Interviewer: A methionine sits amid valine and leucine side chains at this helical site on the Mut7-C RNAse domain-containing protein from a Candidatus Bathyarchaeota archaeon.

The target is: MGDPSFILDGMLGSLARWLRIAGYDSIYYRGLDDNLLLVEIMSFSRIMLTRDRELFQRSQKLGLRSMYLESEEVKVQLSHLKTELGVELSATNSRCPRCNGSLRKTPKADVQDLVPAESFNAFDEFWVCGTCSRAYWKGSHWEKIRETLDST

The starting minibinder, 93 residues long, is: MEKFIEQLRKVLREQGNFSEEQIERLVRLLLSNESVQKVYEEVYKEEFGFTEEELDEYVENPANAMKLAAYFLISLIDKYDLTLEELKRLLEQ

Structure prediction before any mutation:
Amino acid sequence: MGDPSFILDGMLGSLARWLRIAGYDSIYYRGLDDNLLLVEIMSFSRIMLTRDRELFQRSQKLGLRSMYLESEEVKVQLSHLKTELGVELSATNSRCPRCNGSLRKTPKADVQDLVPAESFNAFDEFWVCGTCSRAYWKGSHWEKIRETLDST
Amino acid sequence: MEKFIEQLRKVLREQGNFSEEQIERLVRLLLSNESVQKVYEEVYKEEFGFTEEELDEYVENPANAMKLAAYFLISLIDKYDLTLEELKRLLEQ
């Protein structure tokens, strides 16, 4: 139907950031109560990603969409998701990697106080998260991120 | 209890795809079966940490009552080692 959305358990913080960069709505669940995690999935039709086999089995008993990830390596995890779910992994239309919020392209004049002076002077295009107000730009770290996603 | 049961019916119907007959049987069990009642009590007393008065306040908000009802369903399935489909089949009798 639309793009899938995800909820990730507390062992998958890096994967959550990468999925957000790839444009997918991805909640990183850090709560201690697994039942509340399962309630969230049931209410919002998210795909749960987990490395916890028991939690995975519980989700299957409830008929919820979930995926067990055997590898600790993020690149392997991303490749697995691409294969099993058919998701596209590219750095277009990213979400905020920190908070999952929507990013808006923002005029350079409006971000001067949000970015380090060095970055403000070096770049012309900026994006700001509408939820947490973090600013982003396409520097060398972005190029490495894009290359990683393209190689999966 | 009445506000909880209202939201439990919605969770069962909308999230679990239970039939109306299955819903009514589960509600009857909640009202009459000691083991099912104990699951409900453990959820609000031990997992949520509520007194009866706090529970009454909490469930005045339908979204809160729905969260508690979903938690109850999950807890019931887990405690008796069922799948959702097994529970539904047991309620078809």

Designer: Every structure and binding change here is a computational prediction rather than a measurement.

Interviewer: The binder's Leu84, in helix 6, rests against target Leu62 and shares a backbone hydrogen bond with target Lys61. With Leu84Met alone, would binding stay the same?

Designer: No, predicted binding increases, and this candidate becomes the template for further substitutions. Methionine keeps both interactions; its flexible chain may simply fit better.

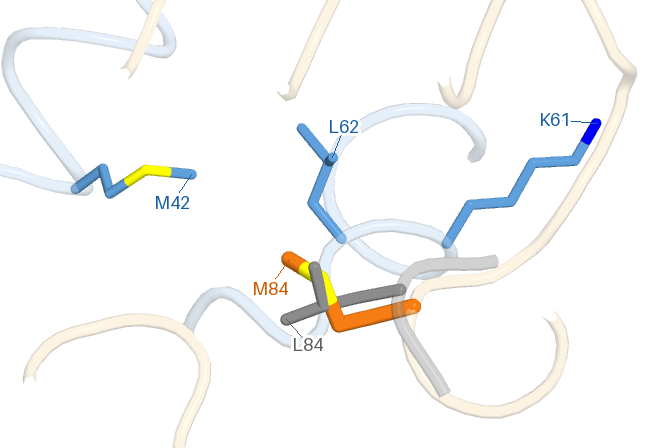
Leu84Met, old side chain gray and new orange, with target Met42, Lys61 and Leu62 in blue. Only one of the repeated predictions is pictured each time, with dashes for its possible hydrogen bonds; the discussion ignores those that don't recur across predictions.

Interviewer: Met66, in binder helix 5, has no lasting target contact. Does Met66Arg hurt?

Designer: No, it is predicted to help, so it stays. Arginine makes no steady contact either. Binder Gln15 gains a hydrogen bond to target Met42's backbone, so the benefit may be indirect.

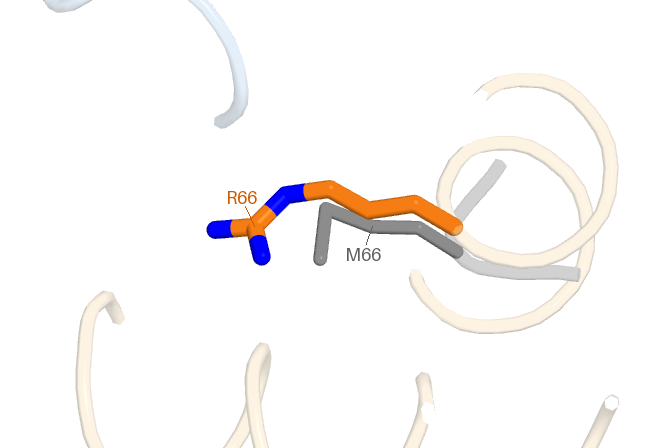
Met66Arg, with no target residue close enough to show.

Interviewer: Tyr71, in helix 5, hydrogen-bonds to target Asp33 and lies against it, Asn35, Leu36 and Val39. Leu82, in a binder loop, grazes target Lys61. Would ordering Tyr71Val with Leu82Tyr give me a better binder?

Designer: No, a far worse one in the prediction, with no reliable placement on the target. Valine probably cannot replace tyrosine's broad ring and hydroxyl, though either substitution could be responsible.

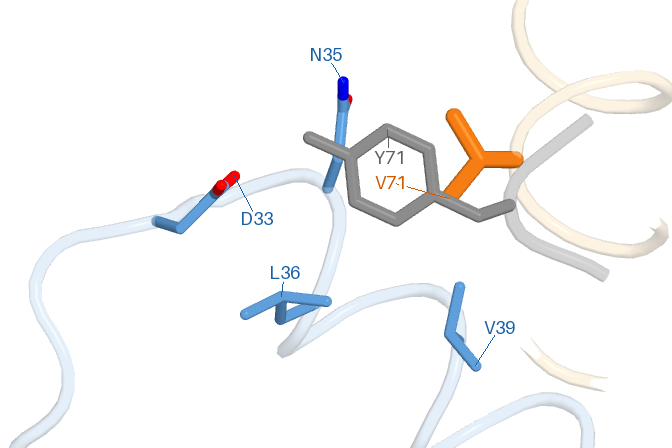
Tyr71Val with target Asp33, Asn35, Leu36 and Val39.

Interviewer: Ala70, in helix 5, touches target Val39, and loop residue Thr83 touches target Lys61. Would Ala70Ser with Thr83Asp leave binding the same?

Designer: Yes, about the same as modelled, so the template stands. Both contacts persist, and aspartate forms no salt bridge with the lysine.

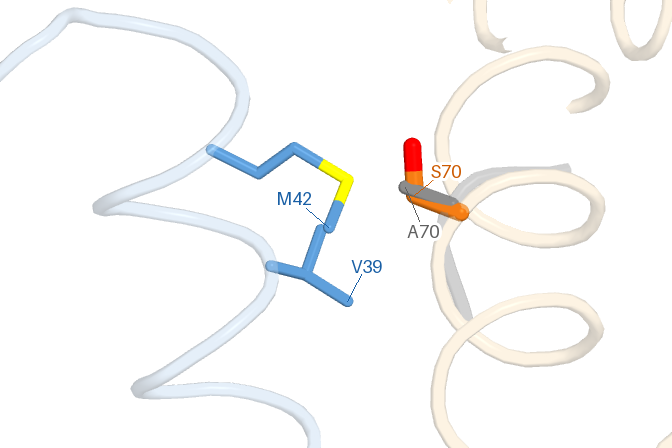
Ala70Ser with target Val39 and Met42.

Interviewer: Gln15, in helix 1, leans on target Met42 and bonds to its backbone, while Ala70 meets target Val39. Does Gln15Leu with Ala70Phe hurt?

Designer: Yes, computed binding weakens. Phenylalanine also reaches target Met42 and Ser43, and binder Tyr71 trades packing against target Asp33 for a hydrogen bond to Asn35. Leucine cannot make glutamine's hydrogen bond; that loss or the ring's bulk may be the cost.

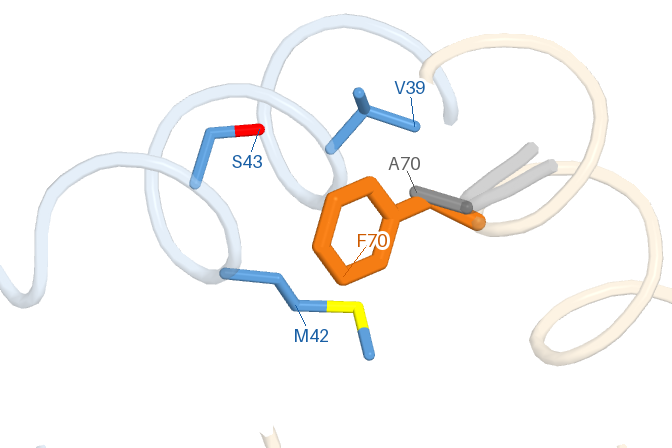
Ala70Phe with target Val39, Met42 and Ser43.

Interviewer: Would Ala70Ile alone, at that Val39 contact, give me a better binder?

Designer: No, an equivalent one is predicted, and alanine stays. Isoleucine adds contact with target Met42, perhaps offset by Gln15 losing its hydrogen bond there.

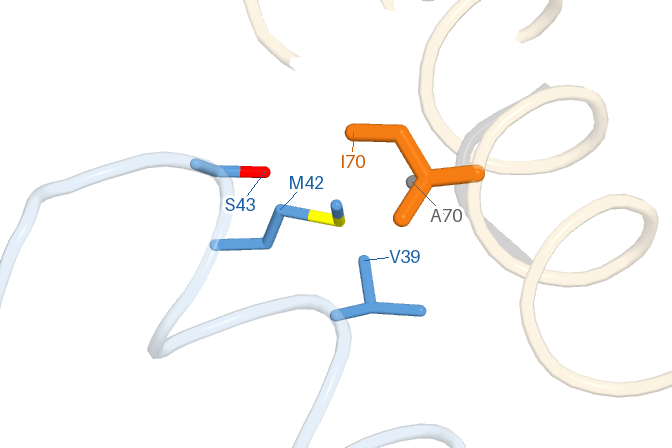
Ala70Ile with target Val39, Met42 and Ser43.

Interviewer: Val11, in helix 1, only brushes target Met42. If Val11Glu were the sole difference, would binding hold steady?

Designer: No, predicted binding falls sharply. Glutamate finds no stable contact, and Gln15's hydrogen bond disappears. A charge probably sits poorly beside the greasy methionine, or disturbs the binder's own packing.

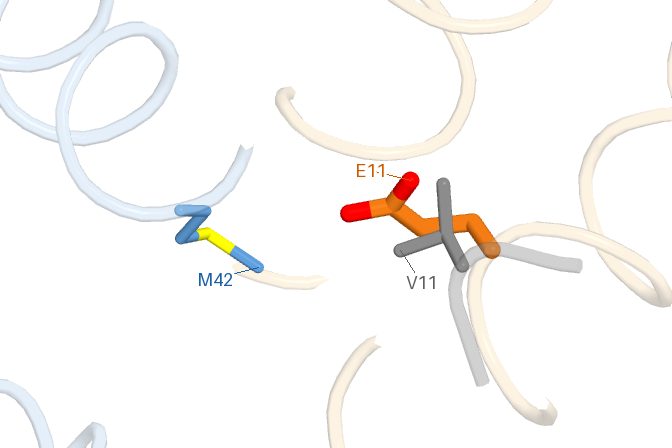
Val11Glu with target Met42.

Interviewer: Asp78, in helix 5, forms a salt bridge with target Arg58, and Thr83 meets target Lys61. Does Asp78Glu with Thr83Trp hurt?

Designer: No, modelled binding is essentially unchanged, and neither is kept. The bridge survives and tryptophan adds target Gln60. Binder Val11, Gln15 and Arg66 gain interactions, but Ala70 leaves target Val39 and Tyr71 leaves target Asp33, possibly cancelling the gains.

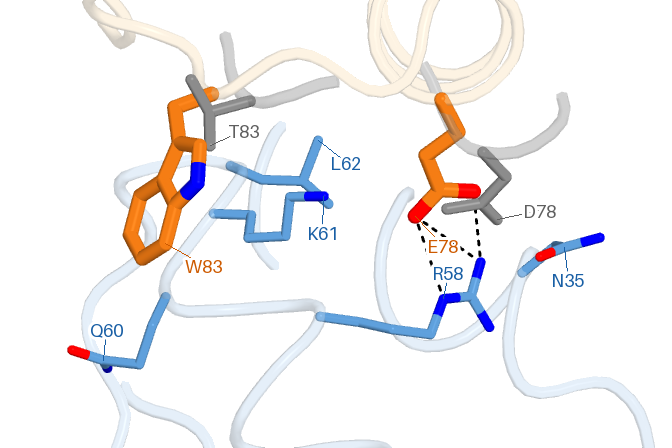
Asp78Glu and Thr83Trp with target Arg58, Gln60 and Lys61.

Interviewer: Would Thr83Phe alone, at that Lys61 contact, be a better binder to order?

Designer: No, it is predicted to be far worse, with no dependable bound arrangement. Size alone seems an unlikely cause, since the tryptophan candidate holds up.

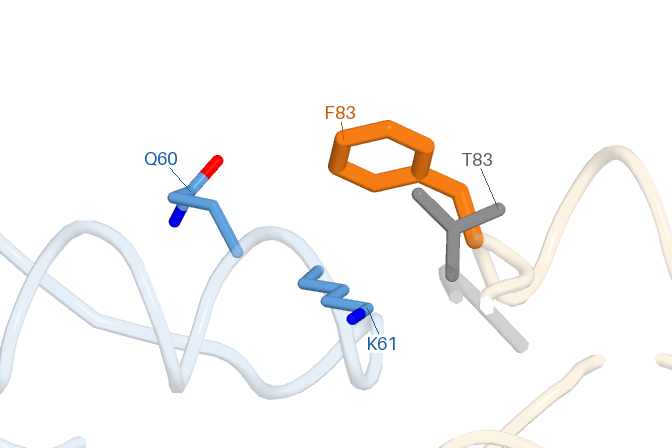
Thr83Phe with target Gln60 and Lys61.

Interviewer: Gln15 bonds to target Met42, and Tyr71 covers the target patch around Asp33. With Gln15Tyr and Tyr71Thr, would binding remain the same?

Designer: No, expected binding drops steeply, and the binder's position becomes uncertain. Losing Tyr71 is again a plausible cause, but is not isolated.

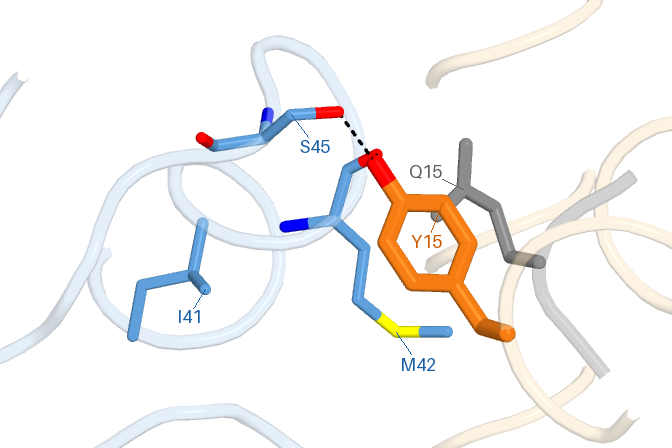
Gln15Tyr with target Ile41, Met42 and Ser45.

Interviewer: Back at the threonine against target Lys61, does Thr83Ile hurt?

Designer: Yes, badly in the prediction, leaving no trustworthy pose. Threonine, aspartate and tryptophan side chains can all hydrogen-bond, unlike isoleucine and phenylalanine. That might matter to the loop, but the contacts don't settle it.

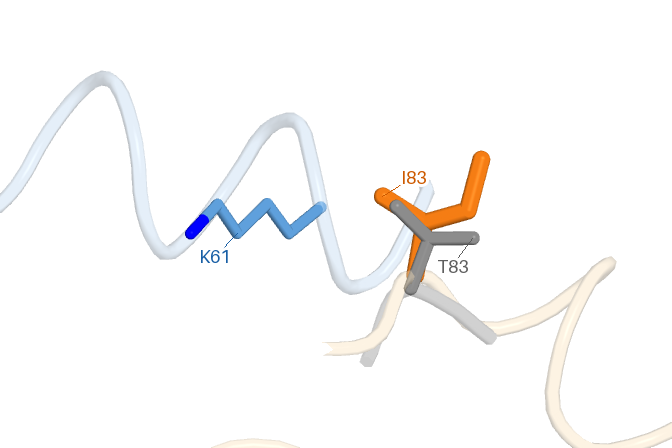
Thr83Ile with target Lys61.

Interviewer: Its neighbor Leu82 hardly reaches target Lys61. Would Leu82Pro give me a better binder?

Designer: No, a much worse one is predicted, without a convincing placement. Proline restricts the backbone and may distort the loop.

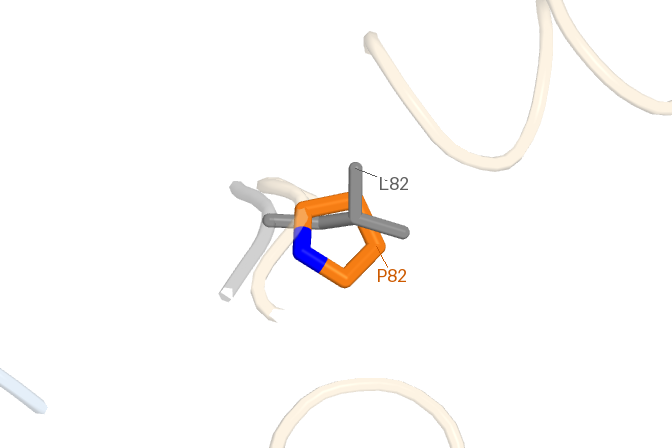
Leu82Pro, with no target residue near enough to draw.

Interviewer: In helix 5, Ala63 has no consistent target partner, and Ala70 touches target Val39. Would Ala63Asp with Ala70Ser leave binding unchanged?

Designer: No, computed binding increases, and both join the template. Aspartate meets target Phe44, while serine keeps Val39, adds Met42 and hydrogen-bonds to Ser43. Binder Val11 settles against target Met42, and Gln15 and Arg66 bond to target Ser45 and Ser43 respectively, though Asp81 loses its salt bridge to target Lys61. Serine's small polar side chain seems to suit this edge of the hydrophobic patch, but it brings no gain alongside Thr83Asp, so the credit stays with the pair.

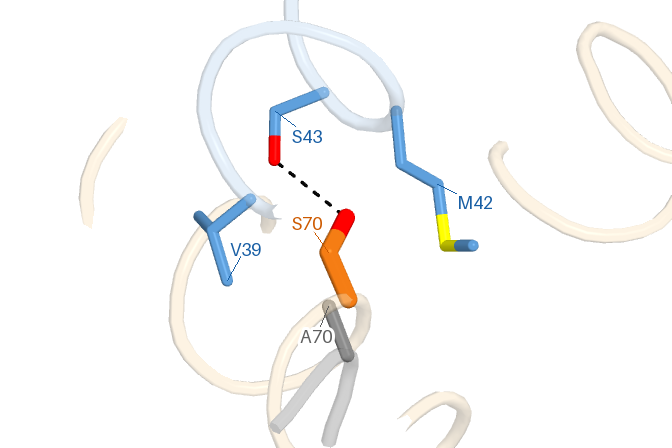
Ala70Ser with target Val39, Met42 and Ser43.

Interviewer: Gln15 now engages target Met42 and Ser45. Ile74, in helix 5, nestles among target Leu38, Val39, Met42 and Leu62. Does Gln15Met with Ile74Leu hurt?

Designer: Yes, predicted binding declines. Methionine adds target Leu64 but loses the Ser45 bond, and leucine swaps Val39 for Asn35. Binder Arg66 gains target Phe44, while Val11's contact and Met84's backbone bond go. Extra greasy contact may not repay the lost hydrogen bonds.

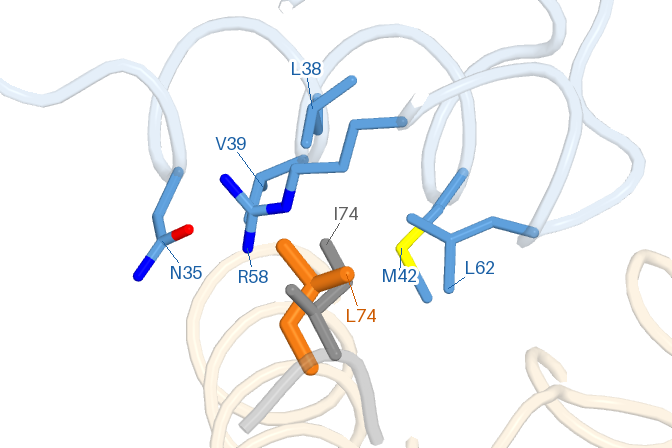
Ile74Leu with target Asn35, Leu38, Val39, Met42 and Leu62.

Interviewer: Glu46, in helix 3, has no regular target contact, and Asp78 pairs with target Arg58. Would ordering Glu46Lys with Asp78Gly give me a better binder?

Designer: Yes, a better one as modelled, and both are kept. Neither new residue holds onto the target, so contacts don't explain it. The binder becomes less negative, which might ease repulsion near target Asp33.

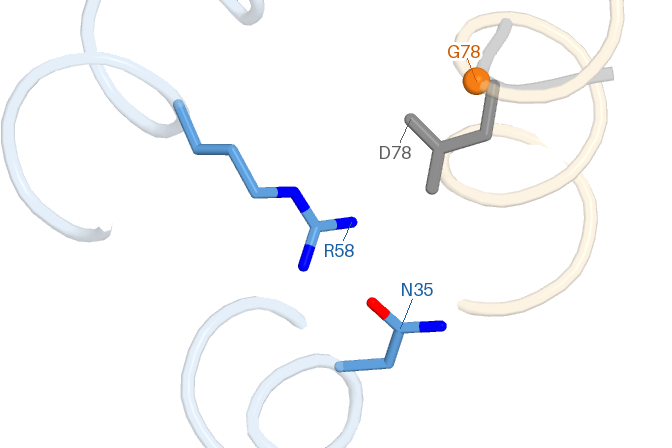
Asp78Gly with target Asn35 and Arg58.

Interviewer: Gln15 still touches target Met42 and bonds to Ser45. With only Gln15Glu, would binding stay the same?

Designer: No, predicted binding decreases greatly. Glutamate keeps Met42 but loses the Ser45 bond. Binder Val11, Asp63 and Arg66 also lose interactions, although Ile74 gains target Asn35 and Asp81 regains its bridge. Glutamate has nearly glutamine's shape, so the likely trouble is its charge or its missing hydrogen-bond donor.

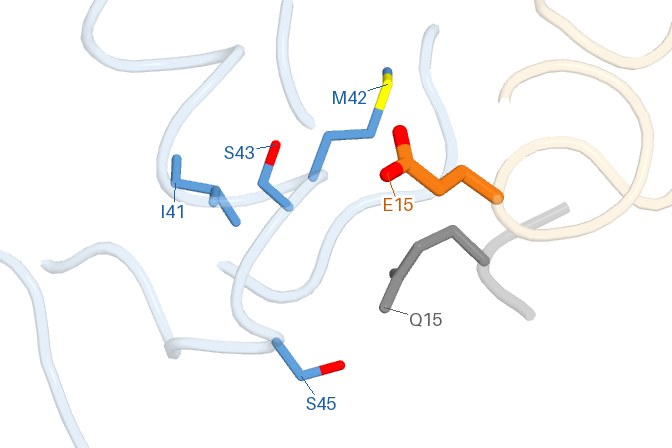
Gln15Glu with target Ile41, Met42, Ser43 and Ser45.

Interviewer: Which candidate is best overall?

Designer: The one carrying Leu84Met, Met66Arg, Ala63Asp, Ala70Ser, Glu46Lys and Asp78Gly. It is predicted to bind far better than the start, with a confidently modelled interface.

Its sequence is: MEKFIEQLRKVLREQGNFSEEQIERLVRLLLSNESVQKVYEEVYKKEFGFTEEELDEYVENPDNARKLASYFLISLIGKYDLTMEELKRLLEQ

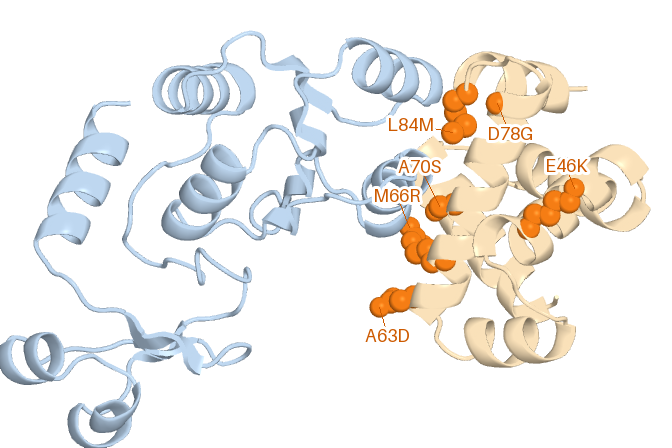
The final complex, target pale blue and binder pale orange, with side chains that differ from the start as orange spheres.

Interviewer: What does this target want from a binder?

Designer: The predictions favor a hydrophobic center ringed by hydrogen bonds. Binder Val11, Leu73, Ile74 and Ile77 cover the target surface around Met42 and Leu62, while Tyr71's ring and hydroxyl engage the patch around target Asp33 and Asn35. Near target Ser43 and Ser45, they favor a neutral amide at binder position 15, arginine at 66, and serine at 70 together with aspartate at 63. Methionine suits position 84 against target Leu62, and the salt bridges to target Arg58 and Lys61 appear dispensable.

They disfavor negative charge at binder positions 11 and 15, proline at 82, and isoleucine or phenylalanine at 83. Shrinking Tyr71 also looks risky, though that evidence comes only from paired substitutions.